An arginine in a loop of the target, an EF hand family protein from Trichomonas vaginalis, stood out at the binding site, where it formed salt bridges with two glutamates of a 77-residue minibinder. All structures and binding changes described here were predictions of a computational model, not laboratory observations.

Target sequence: MSVPTPEQIQKFTRAFNEYDDDRDGYIETSMVERAIRSMGLNPTRQEMNDIMSDISSSNKLSLNGFVYICHHIGCFANTEKQLIKAFQLFDRDGTGMIKKDVARDVLTKLDRPLNDAQLEKLFSALKVDNGFVDIKELAKTLLSQ

Starting binder sequence: MSEEEFSLEIFRSAFKLLQSEGSARQALNFLVELLENGKDKKVYSKEIIRRVAEYLYKNTSDPEVREELKRLLEILD

Predicted complex (target, then binder):
């Protein structure tokens, strides 16, 4: 994961300060999702559940913690979109599906290819329907590995 | 390896596979769409698109596609 740019840090800090009612350098955990969404970030319900689980040991979140979370959401969302677009090269009809064998070929031609065990783990975690897999699920599963 | 490096490897691998199937026109159209389609804009940086366009230019034998890639590379410069 890359480091946030000064412009990103400034953006995240401005959002943080709008929710830091006490001006004590923390925002209430209950306000974190609202602060994240105020910047146009759109984590899924599951992503928010995971974030809240990670910070649930405290009722407050620091600026540094908030910046990390926001940057991670942006990086993961962008990387997921990149993977989806790459696999969409093979989805000319816009079905949202790619042949398993084509996905395997892409993954074995990387500079650092997935080996057979990694490929078996990947495809066993996916629903394969008549030799096709869902591109969005493929991208998400690849990022969770 | 960072997630960005992984996605770049995937992107290059997909284009290598498409290129080997003789689909240089489709690869070019896809790159142009990434640059111009507002929905797809900024999914990949101009630098990444430039690197893939350079790969395609070196590896395609279709003279019309090569000339269009040359023009695309000049815009990305």
């Amino acid at each position: 994961m890359s480091v946030p740019t000064p412009e990103q840090i400034q953006k995240f800090t401005r959002a943080f300060n709008e929710y830091d009612d006490d001006r004590d350098g923390y925002i209430e955990t209950s306000m974190v999702e609202r602060a994240i969404r105020s910047m146009g970030l759109n984590p899924t319900r599951q992503e928010m559940n995971d974030i809240m689980s990670d910070i649930s040991s405290s009722n407050k979140l620091s600026l540094n913690g908030f910046v990390y979370i926001c940057h991670h959401i942006g990086c993961f969302a962008n990387t997921e979109k990149q993977l989806i677009k790459a696999f969409q090269l093979f989805d000319r009809d816009g079905t949202g599906m790619i042949k398993k064998d084509v996905a395997r070929d892409v993954l074995t031609k990387l500079d650092r290819p997935l080996n057979d065990a990694q490929l078996e783990k990947l495809f066993s975690a996916l629903k394969v329907d008549n030799g096709f897999v869902d591109i969005k699920e493929l991208a998400k599963t690849l990022l969770s590995q | 390896m960072s997630e960005e490096e992984f996605s770049l490897e995937i992107f290059r691998s997909a284009f290598k596979l498409l290129q080997s199937e003789g689909s240089a026109r489709q690869a070019l159209n896809f790159l142009v769409e990434l640059l111009e389609n507002g929905k797809d804009k900024k999914v990949y940086s101009k630098e990444i698109i430039r690197r893939v366009a350079e790969y395609l230019y070196k590896n395609t034998s279709d003279p019309e596609v090569r000339e269009e890639l040359k023009r695309l590379l000049e815009i990305l410069d």

The binder's first helix lay along a hydrophobic surface that included target L83, F87, F90, V106 and L110, beside that arginine, R112. Its second and third helices met target K85 and nearby residues. Each round mutated the parent sequence, meaning the best design so far.

Round 1 made V43L in the third helix, where valine rested against target K81, Q82 and K85 and hydrogen-bonded to Q82 through its backbone. Computed binding went up, and V43L was kept. Leucine had the same partners, while binder F11 lost contact with target A86. The longer side chain may have fitted better against the carbon stems of these polar residues.

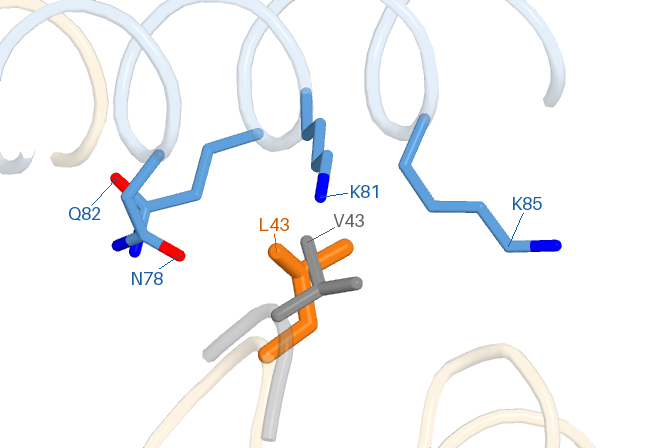
V43L beside target N78, K81, Q82 and K85, with the old side chain gray, the new one orange and target residues blue. Throughout, dashed lines are the polar contacts of just the one model drawn; a bond that most other predictions lack is treated as absent in the text.

Round 2 tested F15E, replacing a first-helix ring that lay against target L89. By the model, the variant was far less likely to bind, and it was dropped. No reliable bound arrangement emerged. Placing a charge against leucine probably cost both hydrophobic contact and favorable interactions with water.

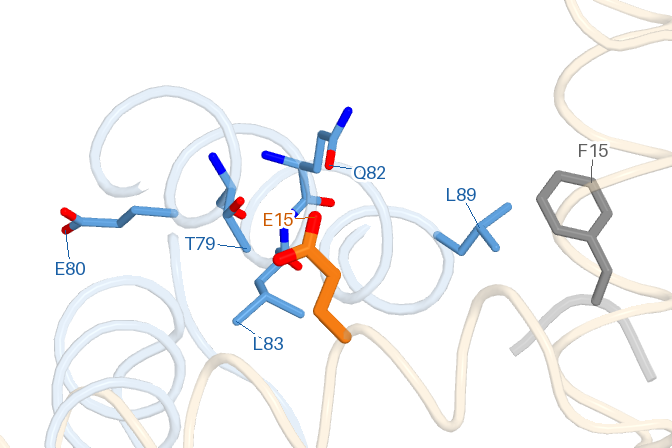
F15E overlaid on the earlier design's pose, with target T79, E80, Q82, L83 and L89.

Round 3 combined F6V and L17M in the first helix, where F6 touched target L142 and L17 touched target F90 and D105. Computed binding went down sharply, and neither mutation was kept. The model could not place the binder with confidence. Valine may have left a cavity, or flexible methionine may have fitted poorly, but their effects could not be separated.

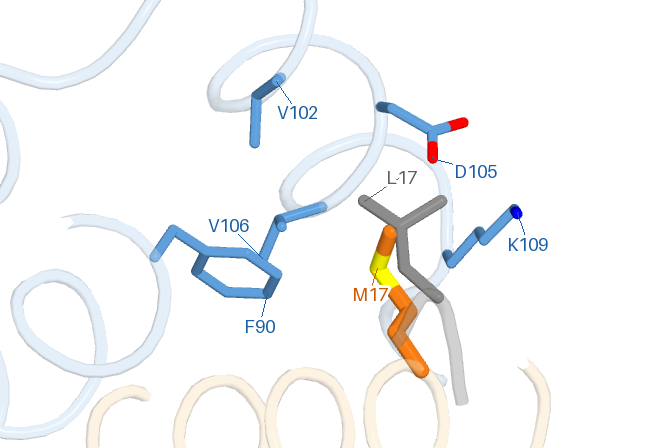
L17M among target F90, V102, D105, V106 and K109.

Round 4 introduced E3P at the start of the first helix, where glutamate contacted target T79. The model rated this design more likely to bind, so it became the parent sequence. Proline reached target F76 as well as T79, and binder L18 gained contact with target L89. Proline is well tolerated in a helix's first turn, and its nonpolar ring plausibly suited the aromatic neighbor.

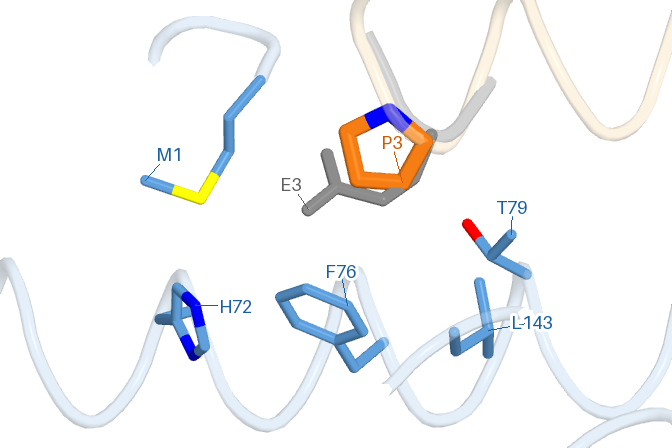
E3P with target M1, H72, F76, T79 and L143.

Round 5 paired E9D with S23L. In the first helix, E9 lay against the similarly charged target D111 and hydrogen-bonded to the backbone of D111 and R112; in the second, S23 grazed target R92. Computed binding went down, and the pair was discarded. D9 touched target L110 and D111 but kept only the D111 hydrogen bond, while L23 found no lasting partner. Binder F11 regained target A86, but binder I10, L17 and L34 each lost a contact. Either mutation could have caused this shift.

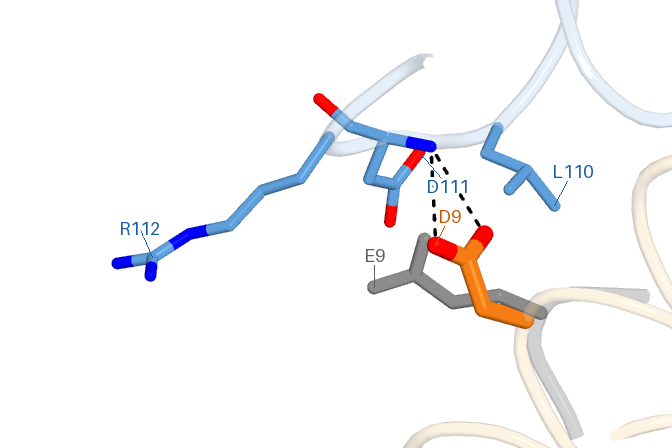
E9D beside target L110, D111 and R112.

Round 6 tried L17I, at a leucine then touching target F90, D105 and K109. The design was less likely to bind, by the model, and the parent sequence stood. Isoleucine held those partners and added target V106, so the contacts did not explain the decline.

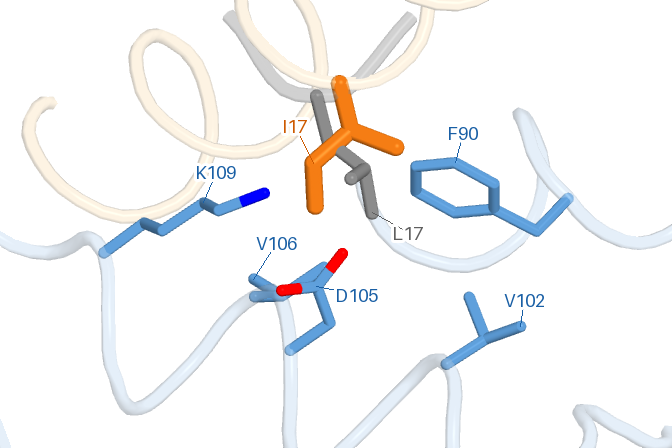
L17I with target F90, V102, D105, V106 and K109.

Round 7 made E9H, changing the glutamate that hydrogen-bonded to the backbone of target D111 and R112. Computed binding fell steeply, and E9 stayed. The predicted complex was too uncertain to interpret. A carboxylate can accept hydrogen bonds from neighboring backbone amides, an arrangement that a histidine ring probably could not reproduce.

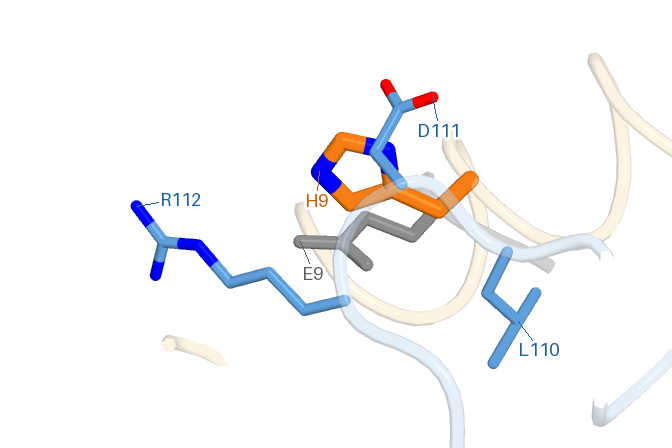
E9H near target L110, D111 and R112.

Round 8 brought L34Q to the second helix, where leucine leaned on target K85. The model found the variant much less likely to bind, and it was set aside. Glutamine made no stable target contact, and the binder also lost E4's hydrogen bond to target S2, Q26's packing with target R92 and D40's with target K85. Leucine may have both covered the lysine's stem and steadied the binder's helices.

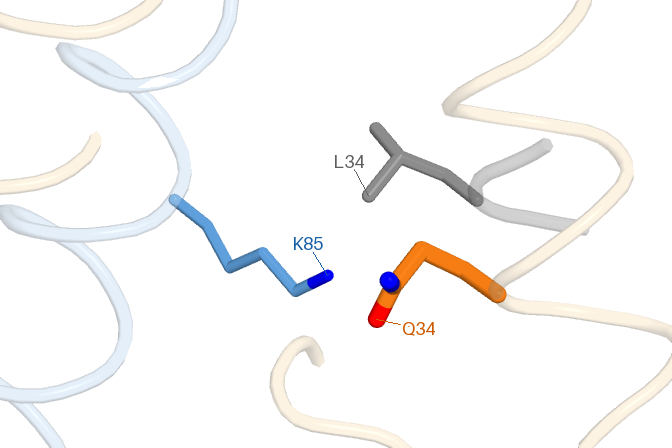
L34Q and target K85.

Round 9 tested Y44E, at a loop tyrosine that lay against target Q82 and hydrogen-bonded to its backbone. Computed binding went far down, so tyrosine was retained. The model gave no trustworthy placement. Glutamate lacks both the broad ring and the hydrogen-donating hydroxyl, and either loss could have mattered.

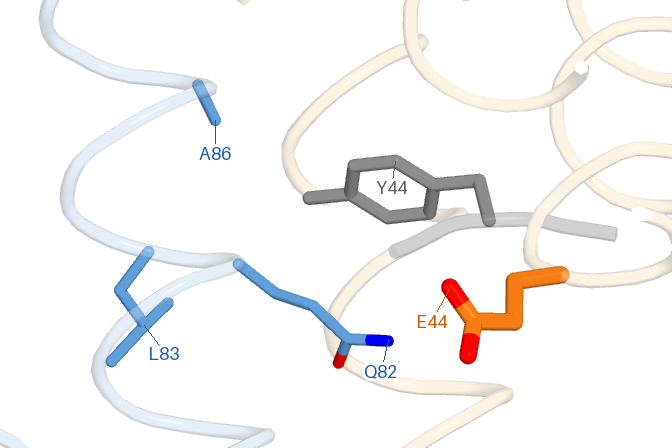
Y44E superimposed on the earlier design's pose, with target Q82, L83 and A86.

Round 10 made I10V in the first helix, where isoleucine sat among target L83, F87, V106 and L110. Computed binding went up, and the mutation joined the parent sequence. Valine gave up V106 but kept the other partners. Being one carbon smaller, it may have let the helix settle more comfortably into this hydrophobic patch.

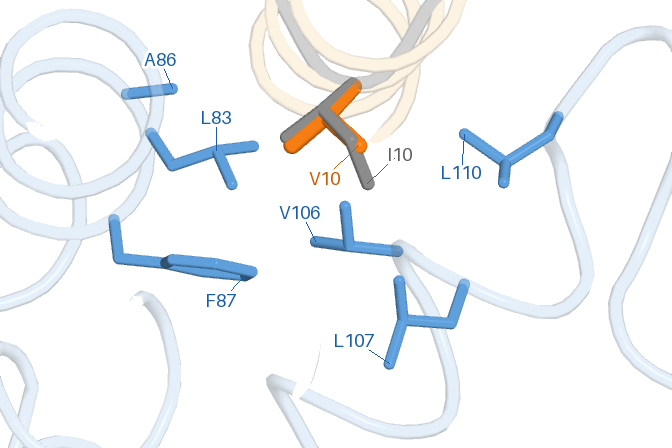
I10V surrounded by target L83, A86, F87, V106, L107 and L110.

Round 11 placed N37L in a binder loop, where asparagine had no persistent target contact. This left the design less likely to bind, by the model, and it was not carried forward. Leucine only brushed target K85, whose salt bridge moved from binder D40 to binder E33. The new pairing may have been a poorer substitute.

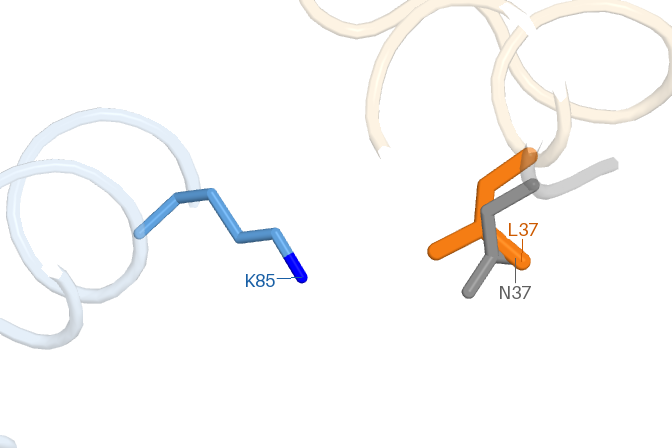
N37L near target K85.

Round 12 tried F11I, at a first-helix phenylalanine that scarcely reached target A86. Computed binding went down, leaving the parent sequence unchanged. Isoleucine made fuller contact with A86, but binder S7 lost target L83 and binder L17 lost target K109. The local gain perhaps came at the expense of how the whole helix was seated.

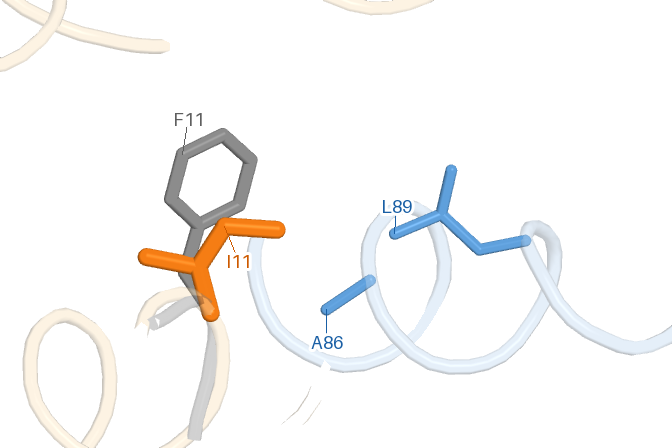
F11I with target A86 and L89.

Round 13 made D40E in the third helix, where aspartate lay against target K85 and formed a salt bridge with it. By the model, binding became less likely, and D40 stayed. Glutamate preserved both interactions, yet binder L17 parted from target K109 and binder Q26 from target R92. Accommodating the longer side chain may have nudged the binder out of position.

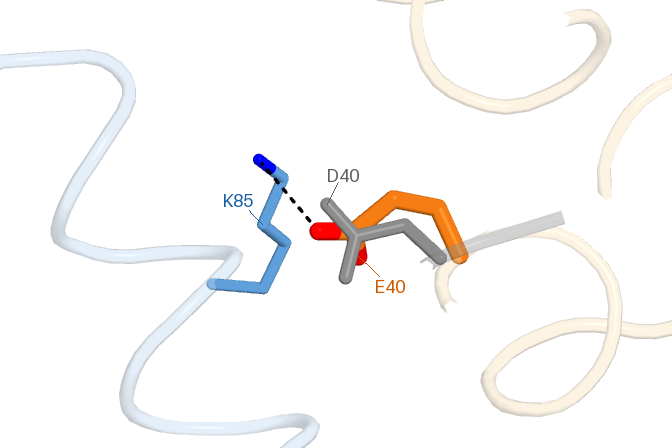
D40E beside target K85.

Round 14 combined S2I and R12E. Near the binder's N terminus, S2 lightly touched target M1, while first-helix R12 formed a salt bridge with target D111. Computed binding stayed about level, and the parent sequence was retained. Neither new residue held a target contact, and packing was lost between binder E9 and target D111 and between binder S13 and target V106. The salt bridge seemed dispensable, although opposing effects of the two mutations could not be excluded.

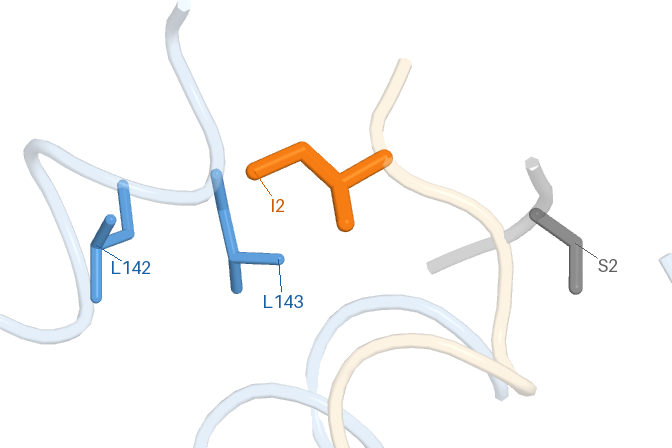
S2I with target L142 and L143, the old binder overlaid on the new pose.

Round 15 tested E9D alone. In this parent sequence, E9 touched target L110 and D111, hydrogen-bonded to the backbone of D111 and R112, and formed a salt bridge with R112. The model judged the variant about equally likely to bind, and it was not adopted. Aspartate lost the salt bridge but kept the rest, suggesting that the backbone bonds mattered more. This also cast suspicion on S23L in round 5, though the parent sequence had since changed.

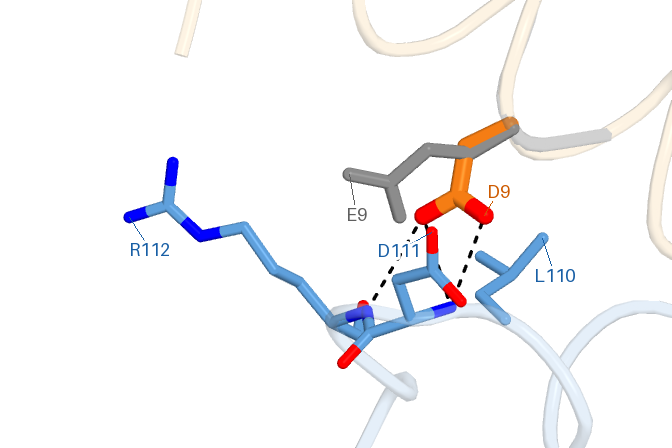
E9D with target L110, D111 and R112.

Round 16 paired L17I with L18A in the first helix. L17 contacted target F90, D105 and K109, and L18 contacted target L89 and F90. Computed binding went up, and both mutations were kept. I17 added target V106, while A18 retained only L89. Since L17I alone had lowered computed binding, a smaller neighbor may have made room for the branched isoleucine. However, L18A was never tested alone, and I10V had also arrived in between.

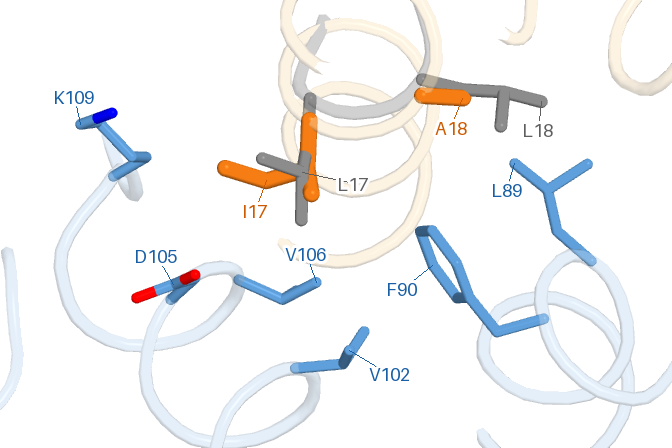
L17I and L18A with target L89, F90, V102, D105, V106 and K109.

Round 17 applied L34Q to the updated parent sequence, in which leucine still rested on target K85. Computed binding again went down heavily, and the mutation was rejected. Glutamine had no lasting target partner. Binder A14 gained target V106 and binder L43 gained a backbone hydrogen bond to target N78, but binder E5, S13 and F15 lost interactions with target R112, K109 and L89, respectively. Such scattered changes again suggested that leucine supported the wider interface.

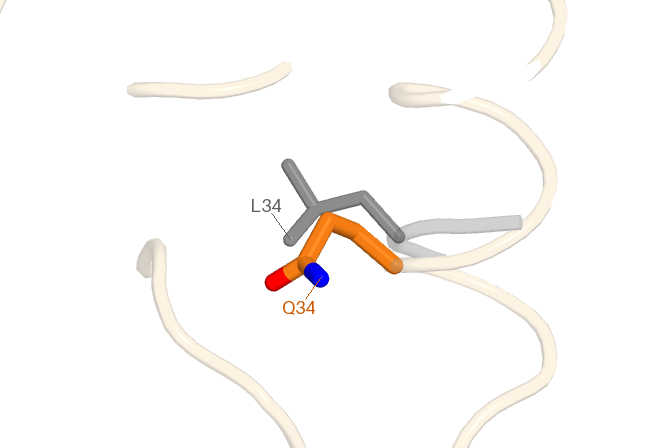
L34Q with the old binder overlaid on the new pose and no target residue near enough to draw.

Round 18 made Q26R in the second helix, where glutamine hydrogen-bonded to the backbone of target L89 and lay against target R92. Computed binding was essentially unchanged, so Q26 remained. Arginine preserved both contacts but put a positive charge near R92, and binder S7 lost its packing with target Q82. The retained backbone bond may explain why either residue served.

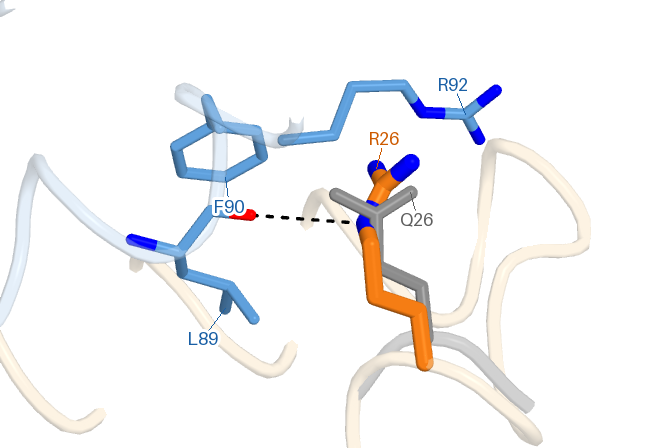
Q26R beside target L89, F90 and R92.

The best design came from round 16 and carried E3P, I10V, L17I, L18A and V43L. By the model, it was far more likely to bind than the starting design, and its interface was predicted with confidence.

Final binder sequence: MSPEEFSLEVFRSAFKIAQSEGSARQALNFLVELLENGKDKKLYSKEIIRRVAEYLYKNTSDPEVREELKRLLEILD

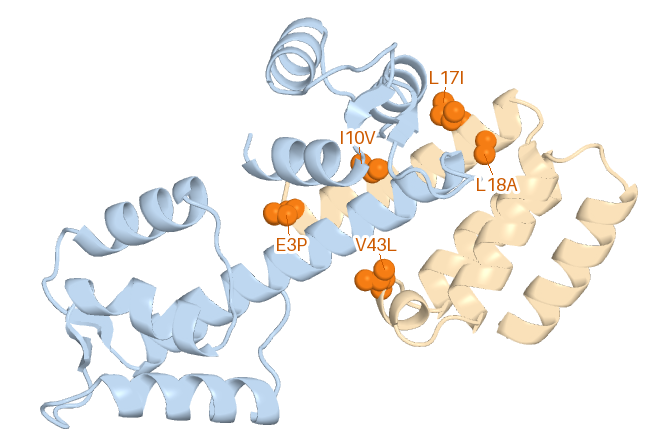
The whole final complex, with the target pale blue, the binder pale orange and side chains that differ from the start shown as orange spheres.

Overall, the predictions favored a hydrophobic first-helix face in which fit counted for more than bulk. Binder P3 met target F76 and T79, V10 sat among target L83, F87 and L110, and F11 and F15 faced target A86 and L89. Binder I17 was favored near target F90 and V106 when accompanied by A18. Binder F6 also belonged to this face, though it was never mutated alone. At binder position 9, the model preferred a carboxylate able to hydrogen-bond to the backbone of target D111 and R112.

Around target Q82 and K85, the predictions favored leucines at binder positions 34 and 43, the short acid D40 and the ring of Y44. They tolerated arginine at binder position 26 but disfavored F11I and N37L. The mutations most worth avoiding, by the model, were glutamate at 15 or 44, glutamine at 34, histidine at 9, and F6V combined with L17M.